The target is a DUF3168 domain-containing protein.

Target sequence: MAFSIIQALIEWLPGEIGVPAHDAPPDPRPRRFATVERVGGESAVGIDRPVLAVQLWAPSNAEAEELALECREALNLRAASIPRVHGAHASSPVSFPDPDSRSARYQITVRATTQ

Starting binder sequence: DELFDEKEVLEFFDEVFNDNYKVFKSFGASKKLLKDFLKAKKDMLKEIEDFAKKHSKDGGKTIKQKDLEKFFDKYQKIMVYFIKEIEKEIKARQ

Backbone model:
């Protein structure tokens, strides 16, 4: 089975930041959660360099920013502990409100190197 | 089955070690720990280089996929060790 960075992060992030993670907003929606989406990246044979958008959703901007900072730290420091993931670099969080809901949202851009 | 160019493999591991060195330094890893990490990098790159020369018909130009996977496993074990050591240092400062 081919490796999926999206599935790996969905499985790993909850233990790191204490909220569920999904590839799209779930129904019903938790108060606080993360979404992970691949938005780019280059592949070579045997090596992938995905670019990911990770969004942290919460009831307030302060909570969403706090989750995003925790997520950034987890990815930068510990992502290489995930099997087949060799490292990650997450950007500073940016406020990215969802126009369709009242939830606050922050986004980090993540560049990872994987198998 | 699949073959990988030795130079590209060495460049890949050089890059990922260097990127994580910068991360560890940014989290305030001690000079001793950073020195040990660079030694682990140097030793692993030399191991890959020596392995390719010993097990390749083309003078060390290629690495088989199964052997590359063993080097990925070794890299991960190194990273798990150093992440734990850095987390101990961070906790000791609190």
């Amino acid at each position: 089975m081919a490796f999926s960075i999206i599935q790996a992060l969905i499985e790993w992030l909850p233990g790191e930041i204490g909220v569920p993670a999904h590839d799209a907003p779930p129904d019903p929606r938790p108060r606080r959660f993360a979404t992970v989406e691949r938005v780019g990246g280059e592949s070579a044979v045997g090596i992938d360099r995905p670019v990911l958008a990770v969004q942290l959703w919460a009831p307030s901007n302060a909570e969403a920013e706090e989750l995003a900072l925790e997520c950034r730290e987890a990815l930068n420091l510990r992502a290489a502990s995930i099997p087949r993931v060799h490292g990650a670099h997450a950007s500073s969080p940016v406020s990215f409100p969802d126009p369709d809901s009242r939830s606050a949202r922050y986004q980090i851009t993540v560049r990872a190197t994987t198998q | 089955d699949e073959l990988f160019d030795e130079k590209e493999v060495l460049e890949f591991f050089d890059e990922v070690f260097n990127d994580n060195y910068k991360v560890f330094k940014s989290f305030g890893a001690s000079k001793k720990l950073l020195k040990d990490f660079l030694k682990a990098k140097k030793d692993m790159l030399k191991e890959i280089e020596d392995f390719a020369k010993k097990h390749s018909k083309d003078g060390g130009k290629t690495i088989k996929q199964k052997d590359l996977e063993k080097f990925f496993d070794k890299y991960q074990k190194i990273m798990v060790y150093f992440i734990k050591e850095i987390e101990k240092e961070i906790k000791a400062r609190q």

All structures described here, and all gains, losses and neutral effects, are computed estimates rather than measurements.

## Mutant 1: Ile86Val

In the starting design, which serves as the first baseline, Ile86 on the binder's third helix only grazes target Leu77. Ile86Val is likely an improvement. Valine packs against Leu77 despite being shorter, which suggests that the smaller branched side chain fits more comfortably there. The substitution is carried forward.

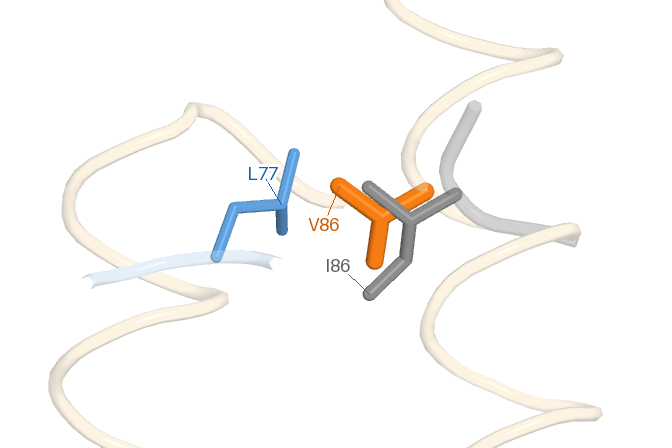
Ile86Val beside target Leu77, with the old side chain in gray, the new one in orange and the target in blue. Each close-up shows one of several predicted models, with close polar atoms joined by dashes; only those that persist from model to model count as bonds in the text.

## Mutant 2: Val16Tyr

Binder Val16, on the first helix, rests against target Thr113. The grip of the Val16Tyr mutant on the target is predicted to loosen. Tyrosine touches Thr113 and His86 and hydrogen-bonds to the latter, but binder Phe12 loses Thr113 and binder Val86 loses target Leu77. The large ring probably makes its contacts at the expense of the wider fit, and valine stays.

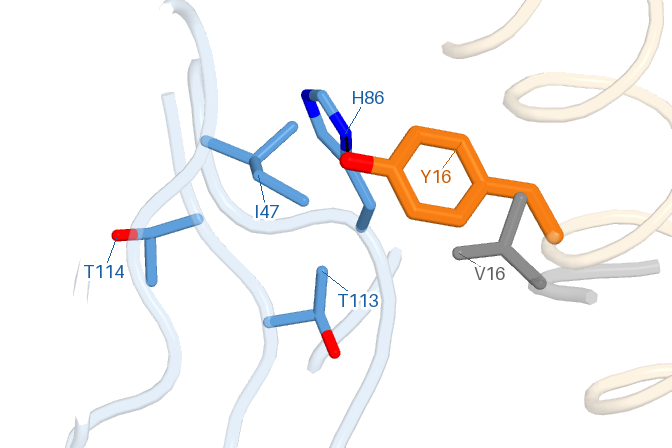
Val16Tyr with target Ile47, His86, Thr113 and Thr114.

## Mutant 3: Glu15Asp

Glu15, on the binder's first helix, forms a salt bridge with target Arg49. The computed outcome of Glu15Asp is no real change in binding. Aspartate keeps the charge but, being a methylene shorter, scarcely reaches the arginine, so the bridge appears to contribute little. The baseline keeps glutamate.

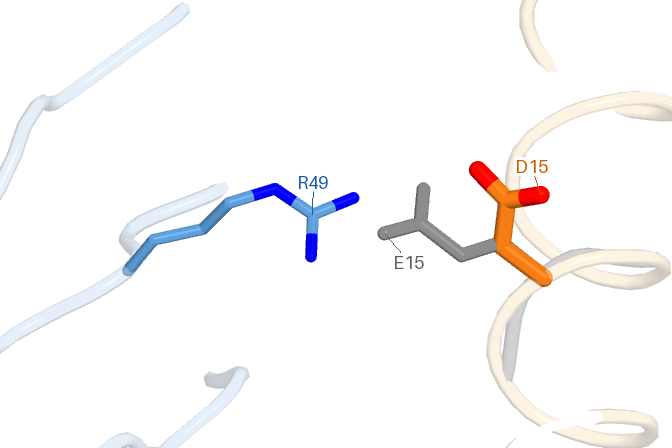
Glu15Asp with target Arg49.

## Mutant 4: Phe72Tyr

Binder Phe72, on the third helix, lies against target His86 and Gln115. Phe72Tyr is likely a setback. Tyrosine keeps those partners, while binder Val16 loses contact with target Thr113. The added hydroxyl may be awkward to accommodate, although the contacts give no clear cause. Phenylalanine is retained.

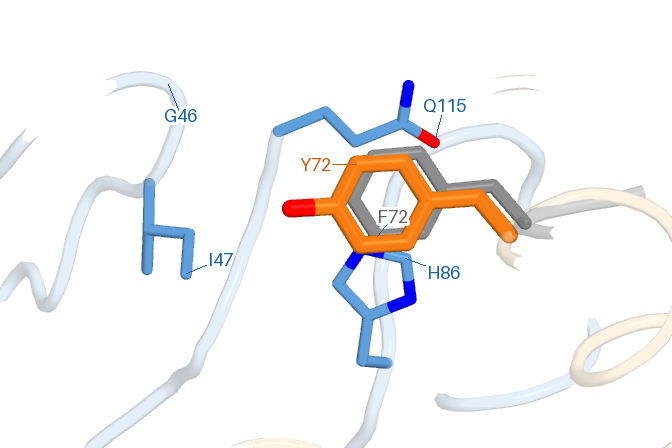
Phe72Tyr with target Gly46, Ile47, His86 and Gln115.

## Mutant 5: Tyr75Ala

Tyr75, on the binder's third helix, packs against target His86 and hydrogen-bonds to its backbone. The modelled grip of the Tyr75Ala mutant tightens. Alanine makes no lasting contact with the target, and binder Val16 parts from target Thr113. However, neighbouring binder Gln76 trades its hydrogen bond to the backbone of target Ser81 for bonds to the backbone of Ala80, Ile82 and Arg84. Removing the bulky ring plausibly lets the glutamine settle into a better position: a residue with good contacts of its own can still hinder a neighbour. Ala75 joins Val86 in the baseline.

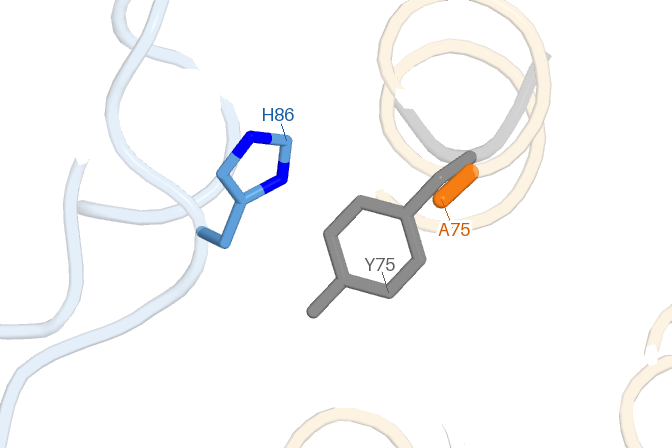
Tyr75Ala with target His86.

## Mutant 6: Phe24Leu

Binder Phe24, on the first helix, presses against target Leu77. The predicted outcome of Phe24Leu is a loss of binding. The new leucine has no steady contact with the target. Hydrophobic character alone seems insufficient without the reach of the ring, so Phe24 remains.

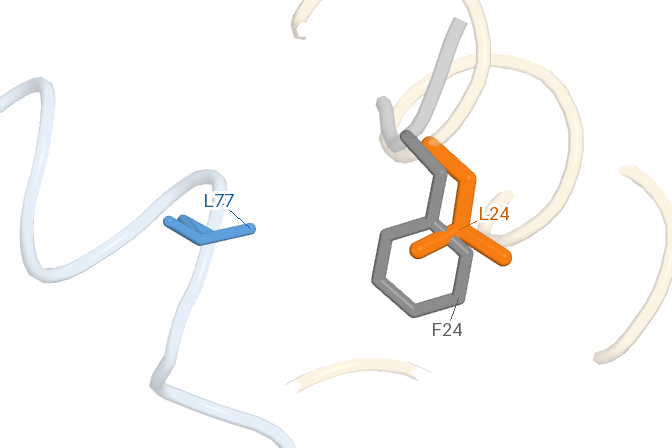
Phe24Leu with target Leu77.

## Mutant 7: Ile90Phe

Ile90, near the end of the binder's third helix, just brushes target Leu77. Ile90Phe is likely a step backward. Although larger, phenylalanine finds no stable partner on the target. The loss of so marginal a contact does not readily explain the result. The baseline is unchanged.

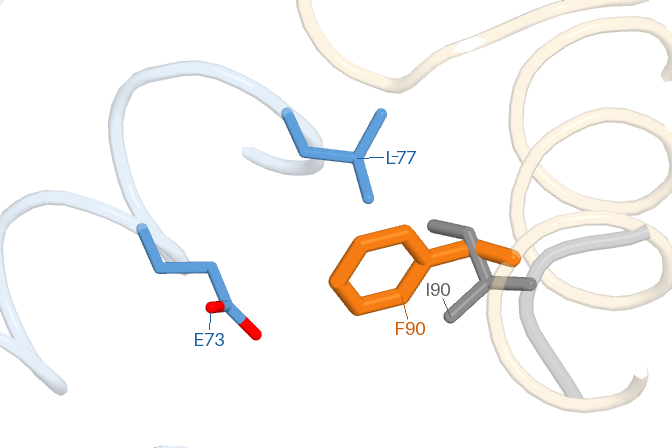
Ile90Phe with target Glu73 and Leu77.

## Mutant 8: Gln76Pro

In the baseline, Gln76 on the binder's third helix hydrogen-bonds to the backbone of target Ala80, Ile82, Arg84 and Val85 and rests on Pro83. The grip of the Gln76Pro mutant is expected to loosen sharply. No reliable bound arrangement emerges, so its contacts cannot be described. Proline lacks the side-chain amide and tends to break helices, and either property could be responsible. Glutamine stays.

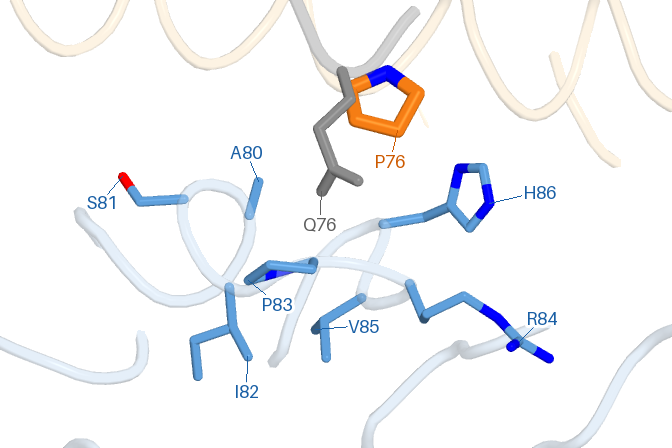
Gln76Pro with the target segment from Ala80 to His86.

## Mutant 9: Glu87Tyr

Binder Glu87, on the third helix, lies against target Leu77 and Arg78 and forms a salt bridge with the arginine. The computed outcome of Glu87Tyr is a large loss of binding. Tyrosine preserves the packing and hydrogen-bonds to Arg78, but a neutral hydroxyl is probably a poor replacement for a carboxylate beside this positive charge. The added bulk may also matter. Glu87 is kept.

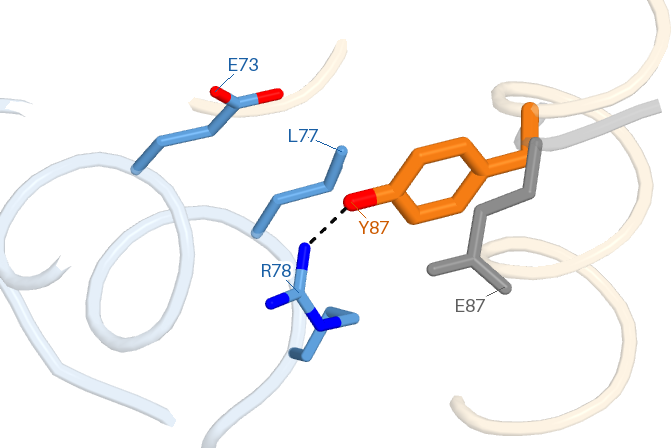
Glu87Tyr with target Glu73, Leu77 and Arg78.

## Mutant 10: Val23Ser

Val23, on the binder's first helix, makes only glancing contact with target Asn76 and Leu77. Val23Ser is likely an improvement. Serine hydrogen-bonds to the backbone of Asn76, apparently replacing a weak nonpolar contact with a well-placed polar one. The baseline now carries Ser23, Ala75 and Val86.

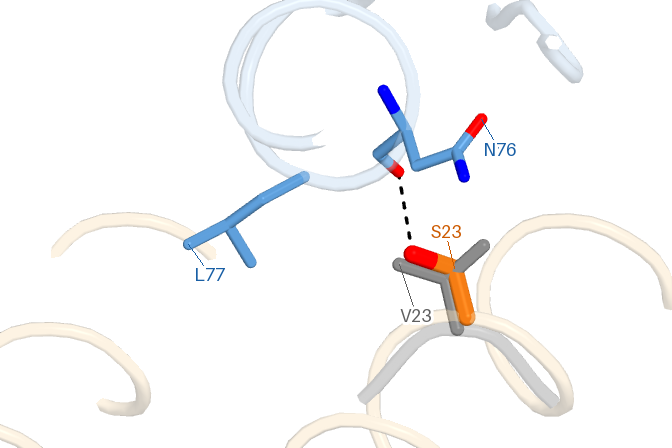
Val23Ser with target Asn76 and Leu77.

## Mutant 11: Val16Leu

In the current baseline, Val16 on the binder's first helix sits against target His86. The predicted grip of the Val16Leu mutant loosens. Leucine still touches His86, but binder Phe12 no longer does. As with tyrosine at this position, a larger side chain costs Phe12 a contact, which points to limited room. Valine is again retained.

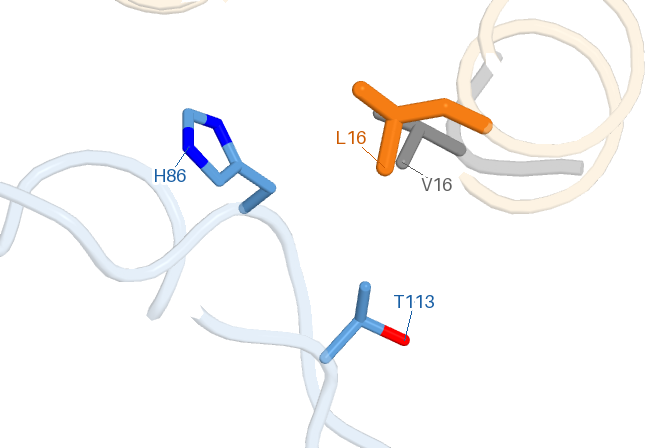
Val16Leu with target His86 and Thr113.

## Mutant 12: Phe27Ile

Binder Phe27, on the first helix, spreads across target Glu73, Asn76 and Leu77. The expected outcome of Phe27Ile is a severe loss of binding. Isoleucine reaches only Leu77, and binder Val86 loses its own contact with that residue. A compact, branched side chain probably cannot cover the target helix as the broad ring does. The substitution is dropped.

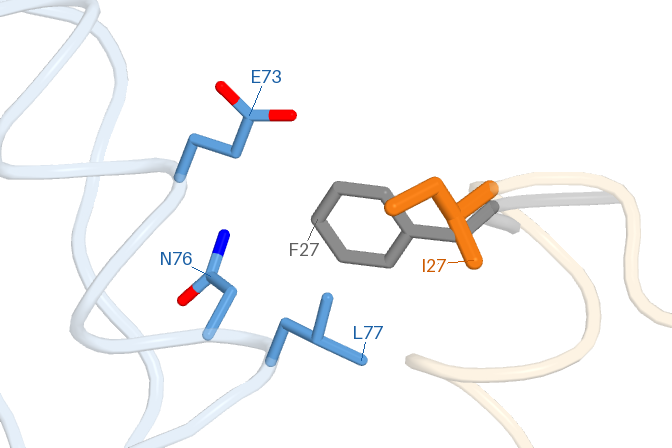
Phe27Ile with target Glu73, Asn76 and Leu77.

## Mutant 13: Met44Leu

Met44, on the binder's second helix, has no persistent contact with the target. Met44Leu is likely a wash. Leucine also stays clear of the target, and an exchange of similarly sized hydrophobic residues presumably leaves the binding face undisturbed. Methionine remains in the baseline.

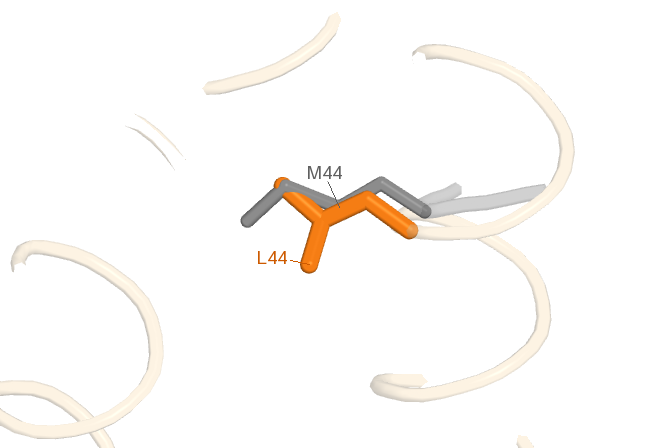
Met44Leu, with no target residue near enough to be shown.

## Mutant 14: Ile83Asn

Binder Ile83, on the third helix, nestles against target Arg78, Ala80 and Ser81. The modelled grip of the Ile83Asn mutant loosens greatly. Asparagine instead touches target Leu77 and hydrogen-bonds to its backbone. Meanwhile, binder Gln76 loses its packing with target Pro83 and its bond to the Arg84 backbone, and binder Val86 loses Leu77. The nonpolar isoleucine seems to seat the third helix for contacts on either side, and it is kept.

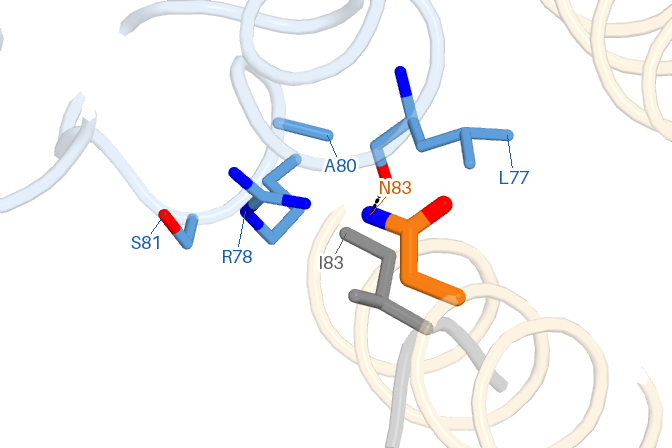
Ile83Asn with target Leu77, Arg78, Ala80 and Ser81.

## Mutant 15: Glu2Asp

Glu2, in a loop at the binder's amino terminus, lightly touches target Val45. The predicted outcome of Glu2Asp is essentially unchanged binding. Aspartate holds no steady contact, suggesting that this peripheral interaction is dispensable. The baseline keeps Glu2.

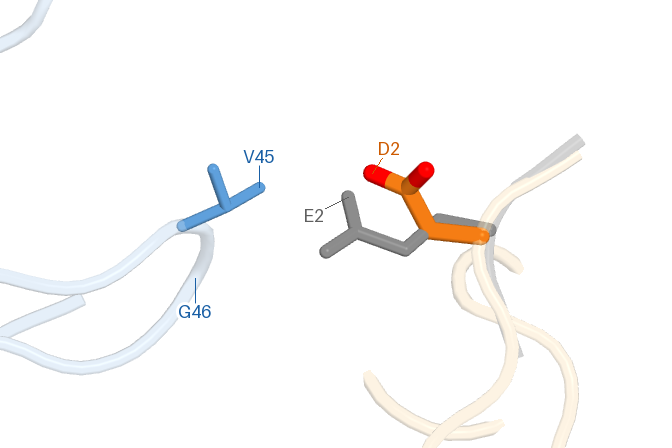
Glu2Asp with target Val45 and Gly46.

## Mutant 16: Gln76Leu

Binder Gln76 touches target Pro83 and hydrogen-bonds to the backbone of Ala80, Ile82, Arg84 and Val85, where the target helix gives way to a loop. Gln76Leu is likely a major setback. Leucine packs against target Ser81 and Pro83, but its side chain cannot form hydrogen bonds, and binder Phe4 also loses target Val45. Since leucine suits a helix well, the missing amide is the simplest explanation that covers both this mutant and the proline one. Gln76 stays.

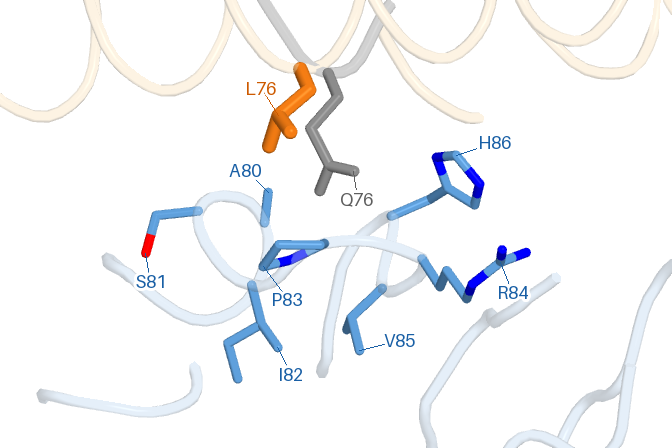
Gln76Leu with target residues Ala80 through His86.

## Mutant 17: Phe27Lys

The ring of binder Phe27 covers Glu73, Asn76 and Leu77 on the target helix. The grip of the Phe27Lys mutant is computed to loosen drastically. Lysine forms a salt bridge with Glu73 but gives up the packing. Taken with the isoleucine result, this suggests that the site needs a broad, flat surface for which a charge pair cannot compensate. Phenylalanine is retained.

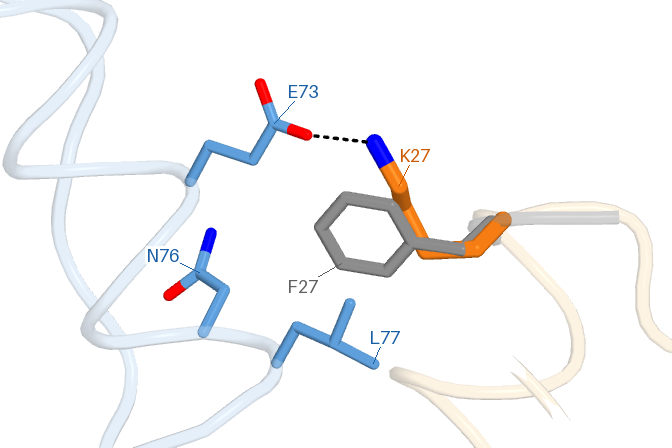
Phe27Lys with target Glu73, Asn76 and Leu77.

## Mutant 18: Ser23Phe

Ser23, on the binder's first helix, hydrogen-bonds to the backbone of target Asn76. The expected outcome of Ser23Phe is a loss of binding. Phenylalanine lies against target Asn76 and His89 but forfeits the hydrogen bond. Both valine and phenylalanine rank below serine, so a small polar group appears more useful here than nonpolar surface. Serine stays.

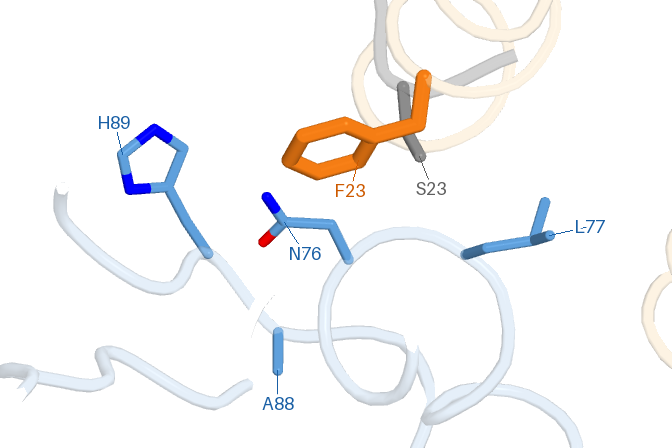
Ser23Phe with target Asn76, Leu77, Ala88 and His89.

## What the predictions favor

The best design of the series combines Val23Ser, Tyr75Ala and Ile86Val. It is predicted to bind far better than the starting design, and its interface is modelled with confidence.

Final binder sequence: DELFDEKEVLEFFDEVFNDNYKSFKSFGASKKLLKDFLKAKKDMLKEIEDFAKKHSKDGGKTIKQKDLEKFFDKAQKIMVYFIKEVEKEIKARQ

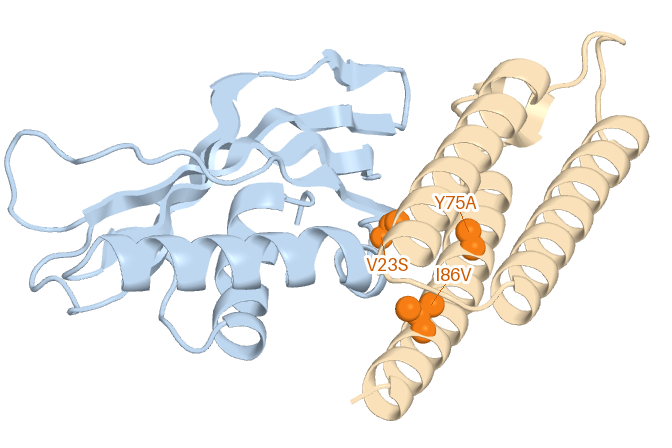
The whole final complex, with the target in pale blue, the binder in pale orange and the side chains that differ from the start as orange spheres.

The predictions favor a binder whose first and third helices cover the target helix around Leu77 and the segment running on to His86. The binder does best with aromatic rings at positions 24 and 27, a compact valine at 86 against target Leu77, and a nonpolar isoleucine at 83 against target Arg78, Ala80 and Ser81. Binder Phe12, Val16 and Phe72 pack around target His86, where the larger replacements tried at 16 and 72 are unfavorable.

The favored polar groups on the binder are a glutamine amide at 76 for the target backbone between Ala80 and Val85, a small hydroxyl side chain at 23 for the backbone of target Asn76, and a carboxylate at 87 for target Arg78. A small residue at 75 appears to help Gln76 into place. Conservative substitutions at binder positions 2, 15 and 44 make little predicted difference. Binder Phe4, Phe12, Asn20, Met79 and Val80 touch the target, but their preferences are untested.

The predictions argue against adding bulk at 16, 23, 72, 75 or 90, removing the rings at 24 or 27, making 83 polar, and giving up the amide at 76 or the charge at 87. A new hydrogen bond or salt bridge is not expected to help when it costs the packing that seats these helices on the target.